The target is a peptidoglycan-binding domain-containing protein from Deinococcus.

Target sequence: MPFGRTLKLQDNRLNGPDVLAVQNRLIALMLPARPGQGDGWYGPVTTQTVRVFQRANGLPVTGMVDRVTWERLFSAAAQPFDAPTVP

Starting nanobody, numbered sequentially along the chain: QVQLVESGGGSVQAGGSLRLSCAASGSISSFRIIGWYRQAPGKQRELVAAISSGGSTKYADFVKGRFTISRDNAKNTVYLQMNSLKPEDTAVYYCKALKLDSRNPDAPYDYWGQGTQVTVSS

Predicted starting complex, target first:
Amino acid sequence: MPFGRTLKLQDNRLNGPDVLAVQNRLIALMLPARPGQGDGWYGPVTTQTVRVFQRANGLPVTGMVDRVTWERLFSAAAQPFDAPTVP
Amino acid sequence: QVQLVESGGGSVQAGGSLRLSCAASGSISSFRIIGWYRQAPGKQRELVAAISSGGSTKYADFVKGRFTISRDNAKNTVYLQMNSLKPEDTAVYYCKALKLDSRNPDAPYDYWGQGTQVTVSS
Repeated sequence: MPFGRTLKLQDNRLNGPDVLAVQNRLIALMLPARPGQGDGWYGPVTTQTVRVFQRANGLPVTGMVDRVTWERLFSAAAQPFDAPTVP
Repeated sequence: QVQLVESGGGSVQAGGSLRLSCAASGSISSFRIIGWYRQAPGKQRELVAAISSGGSTKYADFVKGRFTISRDNAKNTVYLQMNSLKPEDTAVYYCKALKLDSRNPDAPYDYWGQGTQVTVSS
């Protein structure tokens, strides 16, 4: 699936197959593995998870999925990361 | 400063085995994830395998059971046992360590080794 739009948290939450693809890809990169799948809605949890992914992959830590983040996320070079915690 | 030193690379015929080692300065228990990546000439670097501090593992699809990642906390070392090697496994292999610091979430977290060459001849 090609990149179609920047994904971010907003009051009218973004929804769609692209959001779901991002969420499922993030789950697939978690170590240890986490059961479940995305709900297709770009909310605060997705935002925080994208921030952790960006940090682990040396990207600007924005919590938004721009083209660079999208391309890294679906790349074979994407680095696994530890699921975000709310300690 | 964290330093990662890879060793164990070399040349082997197809079907052979190699074991790569990644030795870290300091305790590897401070790293949440340690992984092996590879880069062949003209290709992008790709994940091979990763292991968490708790021992969970993840492998790229192309590994197909041929490689095993493991860790030895007493020796501060992570290993990649590579069996049934194929010419397409020829690449420079890099060790990478991920450290999470909750007190400084903006700090850089990745540390890379220098790389070790693996060459598989047919």

All structures here were modeled, and every binding effect is a prediction drawn from them, not a measurement.

## Round 1

The binder's swaps were isoleucine 33 to threonine in CDR1, glycine 54 to serine in CDR2 and leucine 98 to tyrosine in CDR3. The variant's predicted grip on the target was looser than that of the starting design, which remained the baseline. Neither molecule could be placed reliably on the target, so no contacts explained the difference.

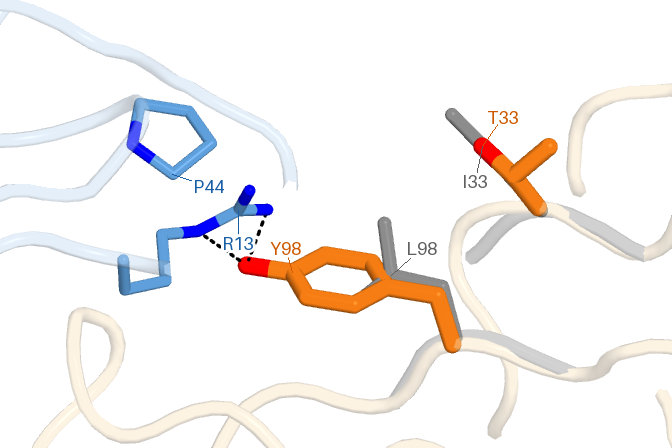
Leucine 98 to tyrosine and isoleucine 33 to threonine near target Arg13 and Pro44, with the old binder laid onto the new pose (old side chains gray, new ones orange, target residues blue). In every panel, a dashed line is a polar contact in that particular model; the text goes by what most predictions agree on, which may be fewer bonds.

## Round 2

Alanine 50 to histidine in CDR2 came with leucine 100 to isoleucine and aspartate 110 to asparagine in CDR3. Predicted binding strength seemed lower than the baseline's. The binding position was still uncertain, leaving no way to trace the decline to one swap, and none was kept.

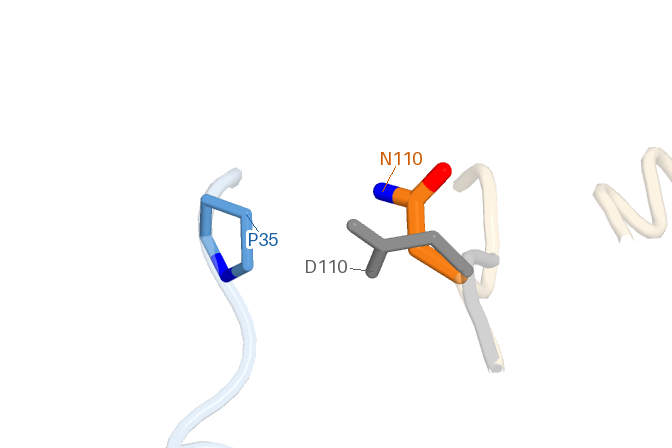
Aspartate 110 to asparagine near target Pro35, with the old binder laid onto the new pose.

## Round 3

Serine 56 was changed to proline in CDR2. This variant was predicted to bind less tightly than the baseline and was set aside. Proline restricts the backbone and removes its hydrogen-bond donor, which may have strained the loop, but there was no dependable pose to check this against.

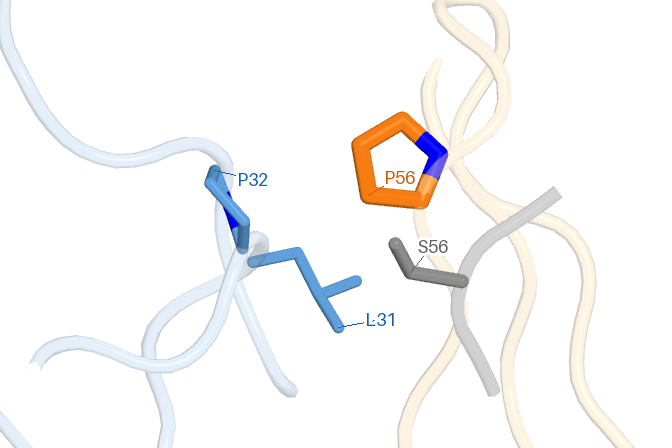
Serine 56 to proline beside target Leu31 and Pro32.

## Round 4

Aspartate 110 to asparagine was tried alone in CDR3. Set against the baseline, the variant was a stronger predicted binder, and it became the new baseline.

The aspartate design had lacked a clear pose, whereas Asn110 now lay in light contact with the target's Arg55, Ala56, Gly58 and Gln79. Asparagine is about the size of aspartate but is neutral and can donate hydrogen bonds, which plausibly suited the backbone oxygens around this helical stretch. Its benefit here suggested that its companions had masked it in round 2.

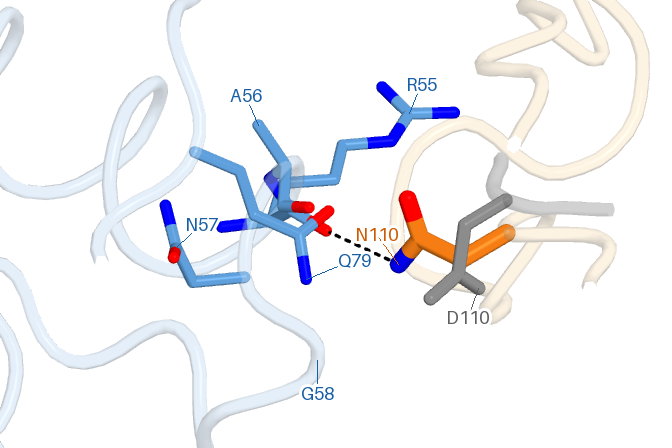
Aspartate 110 to asparagine beside target Arg55, Ala56, Asn57, Gly58 and Gln79.

## Round 5

CDR3 received leucine 100 to tyrosine, asparagine 104 to aspartate and proline 108 to alanine. Predicted binding went up sharply, and all three swaps entered the baseline.

The loop gathered around the target's helical Arg55. Leu100 had only brushed this arginine, while Tyr100 packed against it. Positions 104 and 108 had made no lasting contact, but now Asp104 hydrogen-bonded to it through the backbone and Ala108 packed on it. The binder's Asp101 added a backbone bond to the same residue.

Elsewhere, binder Arg32 and Leu98 gained packing on target Asp82 and Gln79, respectively, while binder Ile33 and Lys96 lost theirs on target Pro80 and Gln79. Removing a proline may have freed the loop to fit, and added negative charge may have suited the arginine, but no single swap could be credited.

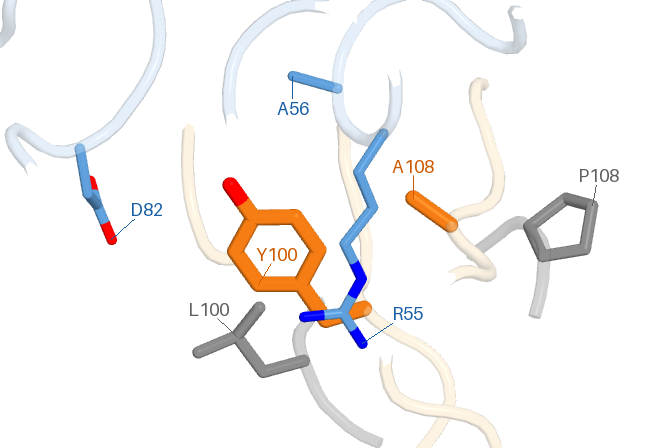
Leucine 100 to tyrosine and proline 108 to alanine, with target Arg55, Ala56 and Asp82.

## Round 6

The swaps were isoleucine 33 to tryptophan in CDR1, serine 56 to glycine in CDR2 and proline 105 to tyrosine in CDR3. The modeled grip was far looser than before, so the baseline stood.

The variant no longer had a reliable pose. In the baseline, Ile33 packed on target Leu31 and Phe81, Ser56 rested on target Leu31 and Pro32, and the backbone of Pro105 bonded to target Arg55. Tryptophan may have been too bulky, or the other swaps may have loosened their loops.

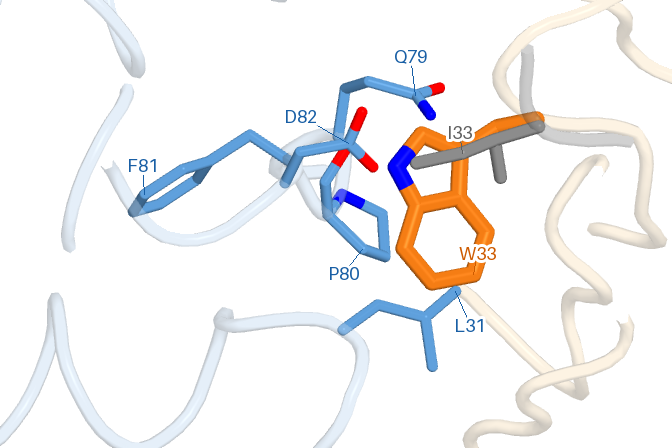
Isoleucine 33 to tryptophan among target Leu31, Gln79, Pro80, Phe81 and Asp82, with the variant laid onto the earlier design's pose.

## Round 7

Lysine 58 to arginine in CDR2 was combined with lysine 96 to leucine and aspartate 106 to lysine in CDR3. Computed binding strength fell far below the baseline's, and the swaps were dropped.

No trustworthy pose remained. Binder Lys58 had bonded to the backbone of target Ala28 and Met30 and packed on target Leu29, Met30, Leu31 and Pro80. Binder Lys96 had hydrogen-bonded to target Gln79, which a leucine side chain cannot do. Binder Asp106 had formed a salt bridge with target Arg51 and packed on target Val61, so lysine there probably set like charges against each other.

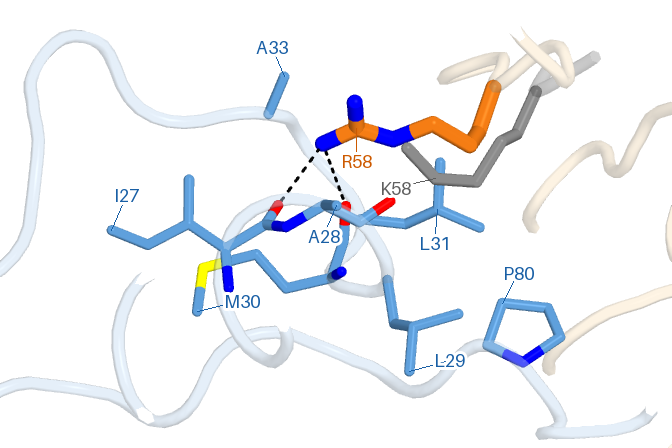
Lysine 58 to arginine near target Ile27, Ala28, Leu29, Met30, Leu31, Ala33 and Pro80.

## Round 8

This round paired serine 56 to asparagine and lysine 58 to arginine in CDR2 with aspartate 106 to asparagine in CDR3. The variant was expected to bind about as tightly as the baseline, which stayed in place.

Asn56 packed on target Leu31 and Pro32 as serine had. Arg58 kept lysine's bonds to the target backbone and added one to Ile27, while its packing shifted to target Ala28, Leu31 and Ala33. Asn106 still touched target Val61 but lost the salt bridge. Binder Ala50 gained contact with target Pro80, and binder Ser52 left target Leu31.

Gains and losses may have canceled. Since Arg58 was tolerated here, the swaps at 96 and 106 became the likelier causes of round 7's drop.

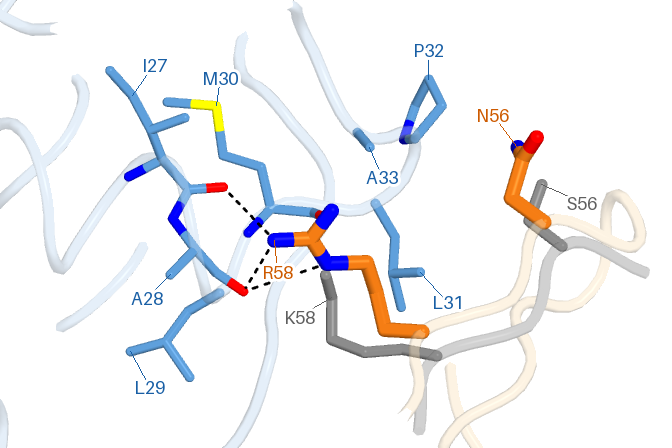
Lysine 58 to arginine and serine 56 to asparagine along target Ile27 through Ala33.

## Round 9

Arginine 32 to leucine in CDR1 accompanied alanine 107 to glutamine and asparagine 110 to tyrosine in CDR3. Compared with the baseline, this was a weaker predicted binder and was not kept.

Arg32 had packed and formed a salt bridge with target Asp82, which the uncharged leucine only grazed. Gln107 lost alanine's backbone bond to target Arg55, and binder Asp104 lost its own. Asn110 had bonded to the backbone of target Ala56, whereas Tyr110 bonded along Arg55 to Gly58 and added packing. That broader contact apparently did not repay the losses.

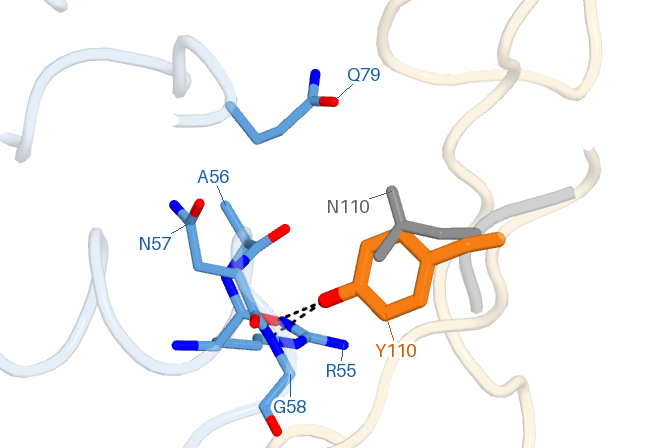
Asparagine 110 to tyrosine with target Arg55, Ala56, Asn57, Gly58 and Gln79.

## Round 10

The swaps were isoleucine 33 to arginine in CDR1, and alanine 108 to glutamate and asparagine 110 to glutamine in CDR3. Predicted binding went down steeply, leaving the baseline unchanged.

The pose became uncertain. Arginine put a charge where Ile33 had met the target's hydrophobic Leu31 and Phe81. Glutamate might have complemented target Arg55, but it needed more room than Ala108 had used there. Glutamine lengthened the side chain that had bonded to target Ala56. Any of these could have spoiled the fit.

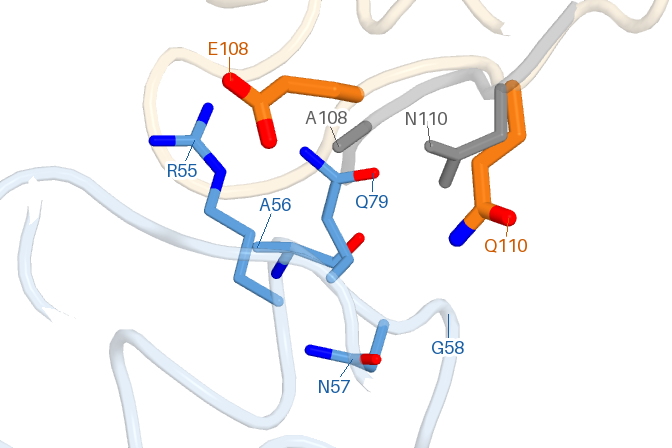
Alanine 108 to glutamate and asparagine 110 to glutamine near target Arg55 through Gly58 and Gln79, with the variant laid onto the earlier design's pose.

## Round 11

Glycine 54 to serine and lysine 58 to leucine in CDR2 were joined by serine 102 to proline in CDR3. The predicted grip was tighter than before, and this variant became the baseline.

Leu58 gave up lysine's hydrogen bonds and its contact with target Met30, but still packed on target Leu29, Leu31 and Pro80. Leucine may have suited that nonpolar patch by avoiding the cost of burying a charge. Binder Leu98 lost its packing on target Gln79. Positions 54 and 102 had no persistent target contact before or after, though stiffer loops could have helped, so the credit belonged to the set.

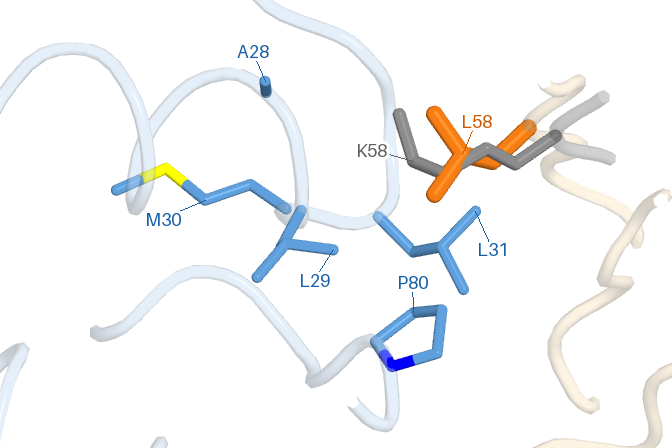
Lysine 58 to leucine with target Ala28, Leu29, Met30, Leu31 and Pro80.

## Round 12

Tyrosine 100 was returned to leucine in CDR3. Modeled binding strength seemed level with the baseline, so tyrosine stayed. Both side chains packed on target Arg55, suggesting that this spot did not require an aromatic ring. The other swaps of round 5 may therefore have mattered more than the tyrosine.

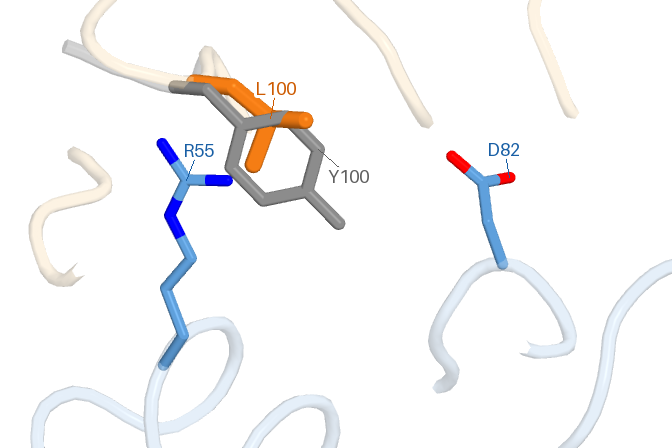
Tyrosine 100 to leucine with target Arg55 and Asp82.

## Round 13

Serine 56 to glycine in CDR2 came with aspartate 101 to glutamine and asparagine 110 to tyrosine in CDR3. The variant was predicted to bind less tightly than the baseline and was discarded.

Ser56 had packed on target Pro32, while glycine, lacking a side chain, only skimmed target Leu31 and Pro32. Gln101 preserved the backbone bond to target Arg55 but removed a negative charge nearby. Tyr110 extended asparagine's contact from target Ala56 to Asn57 and Gly58. Binder Leu98 regained target Gln79, but binder Ala108 came off target Arg55. As in round 9, wider contact at 110 came with a weakened hold on that arginine.

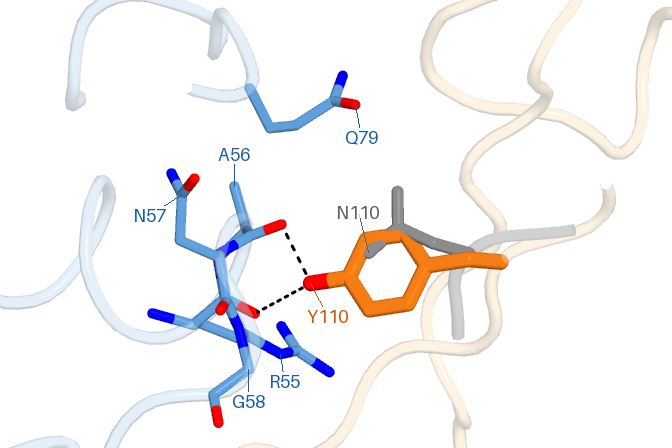
Asparagine 110 to tyrosine beside target Arg55, Ala56, Asn57, Gly58 and Gln79.

## Round 14

Leucine 98 was changed to valine in CDR3. Next to the baseline, the variant was a weaker binder in the prediction, so leucine stayed. Leu98 had packed on target Ala56, while the shorter valine packed on target Gln79 instead. Binder Asn110 also lost its bond to the Ala56 backbone, suggesting that leucine's reach helped seat the loop against the helix.

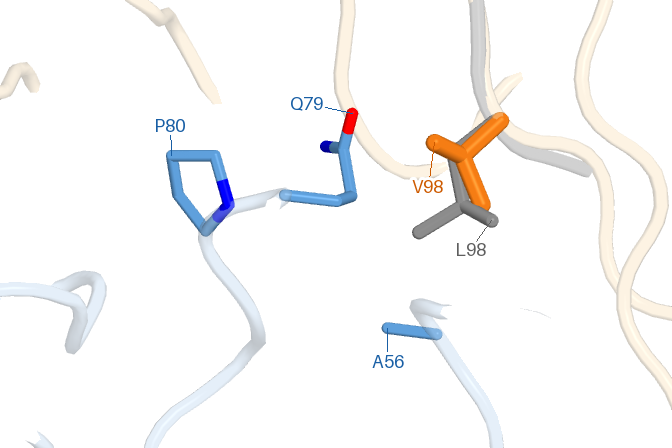
Leucine 98 to valine with target Ala56, Gln79 and Pro80.

## Round 15

The swaps were isoleucine 33 to valine in CDR1, serine 52 to arginine in CDR2 and aspartate 106 to asparagine in CDR3. Computed binding went down by a wide margin, and the baseline held.

The variant could not be placed with confidence. Valine shortened the side chain that had packed on target Leu31 and Phe81, and arginine added bulk and charge where Ser52 had touched target Leu31. Asn106 removed the charge paired with target Arg51, but round 8 had tolerated that, making the changes around Leu31 more suspect.

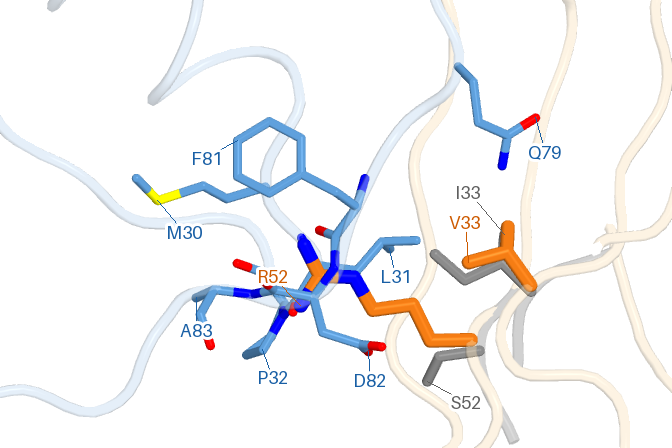
Isoleucine 33 to valine and serine 52 to arginine near target Met30, Leu31, Pro32, Gln79, Phe81, Asp82 and Ala83, with the variant laid onto the earlier design's pose.

## Round 16

Isoleucine 33 to threonine was tried alone in CDR1. Its predicted grip was looser than the baseline's, and isoleucine was retained. Ile33 had packed on target Leu31 and Phe81, whereas Thr33 lost Phe81 and made only faint contact with target Leu31, Gln79 and Pro80. Binder Leu98 picked up target Gln79, evidently without making up the loss. The smaller, polar threonine probably left this hydrophobic site underfilled.

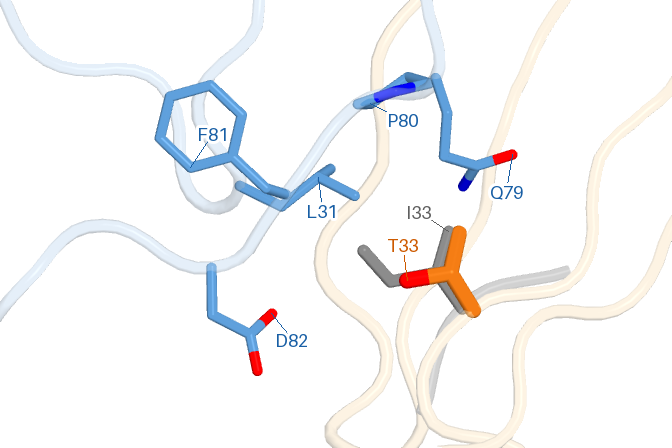
Isoleucine 33 to threonine with target Leu31, Gln79, Pro80, Phe81 and Asp82.

## The resulting design

The best design was the baseline from round 11, carrying Ser54, Leu58, Tyr100, Pro102, Asp104, Ala108 and Asn110. It had a confidently modeled interface and was predicted to bind far better than the start.

Final sequence: QVQLVESGGGSVQAGGSLRLSCAASGSISSFRIIGWYRQAPGKQRELVAAISSSGSTLYADFVKGRFTISRDNAKNTVYLQMNSLKPEDTAVYYCKALKYDPRDPDAAYNYWGQGTQVTVSS

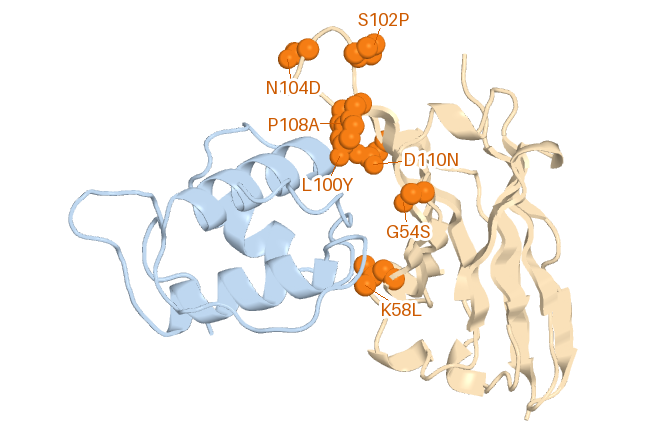
The whole final complex, with the target pale blue, the binder pale orange and side chains that differ from the start as orange spheres.

## What this target wants

The predictions favored a CDR3 wrapped around the target's Arg55, with backbone bonds from binder positions 101, 104, 105 and 107, tyrosine or leucine at 100, and a small alanine at 108. Beside these, binder Leu98 and a neutral Asn110 held target Ala56, and each outperformed an alternative in a single swap.

On the target's nonpolar patch of Leu29, Leu31, Pro32, Pro80 and Phe81, the models favored medium-sized hydrophobic side chains, Ile33 and Leu58, with small serines at 52 and 56. Binder Arg32, Lys96 and Asp106 supplied polar partners for target Asp82, Gln79 and Arg51, respectively, though the Arg51 salt bridge appeared dispensable in one combination. The framework also took part: binder Tyr37 met target Ala77 and Gln79, Glu46 met Ala76, and Leu47 met Ala76 and Pro80. These framework positions were never varied.

The predictions argued against smaller side chains at 33 and 98. Less directly, because the swaps came in groups, they disfavored bulk or charge at 33 and 52, glycine at 56, positive charge at 106, and larger residues at 107, 108 and 110 that might unsettle the loop around the target's Arg55.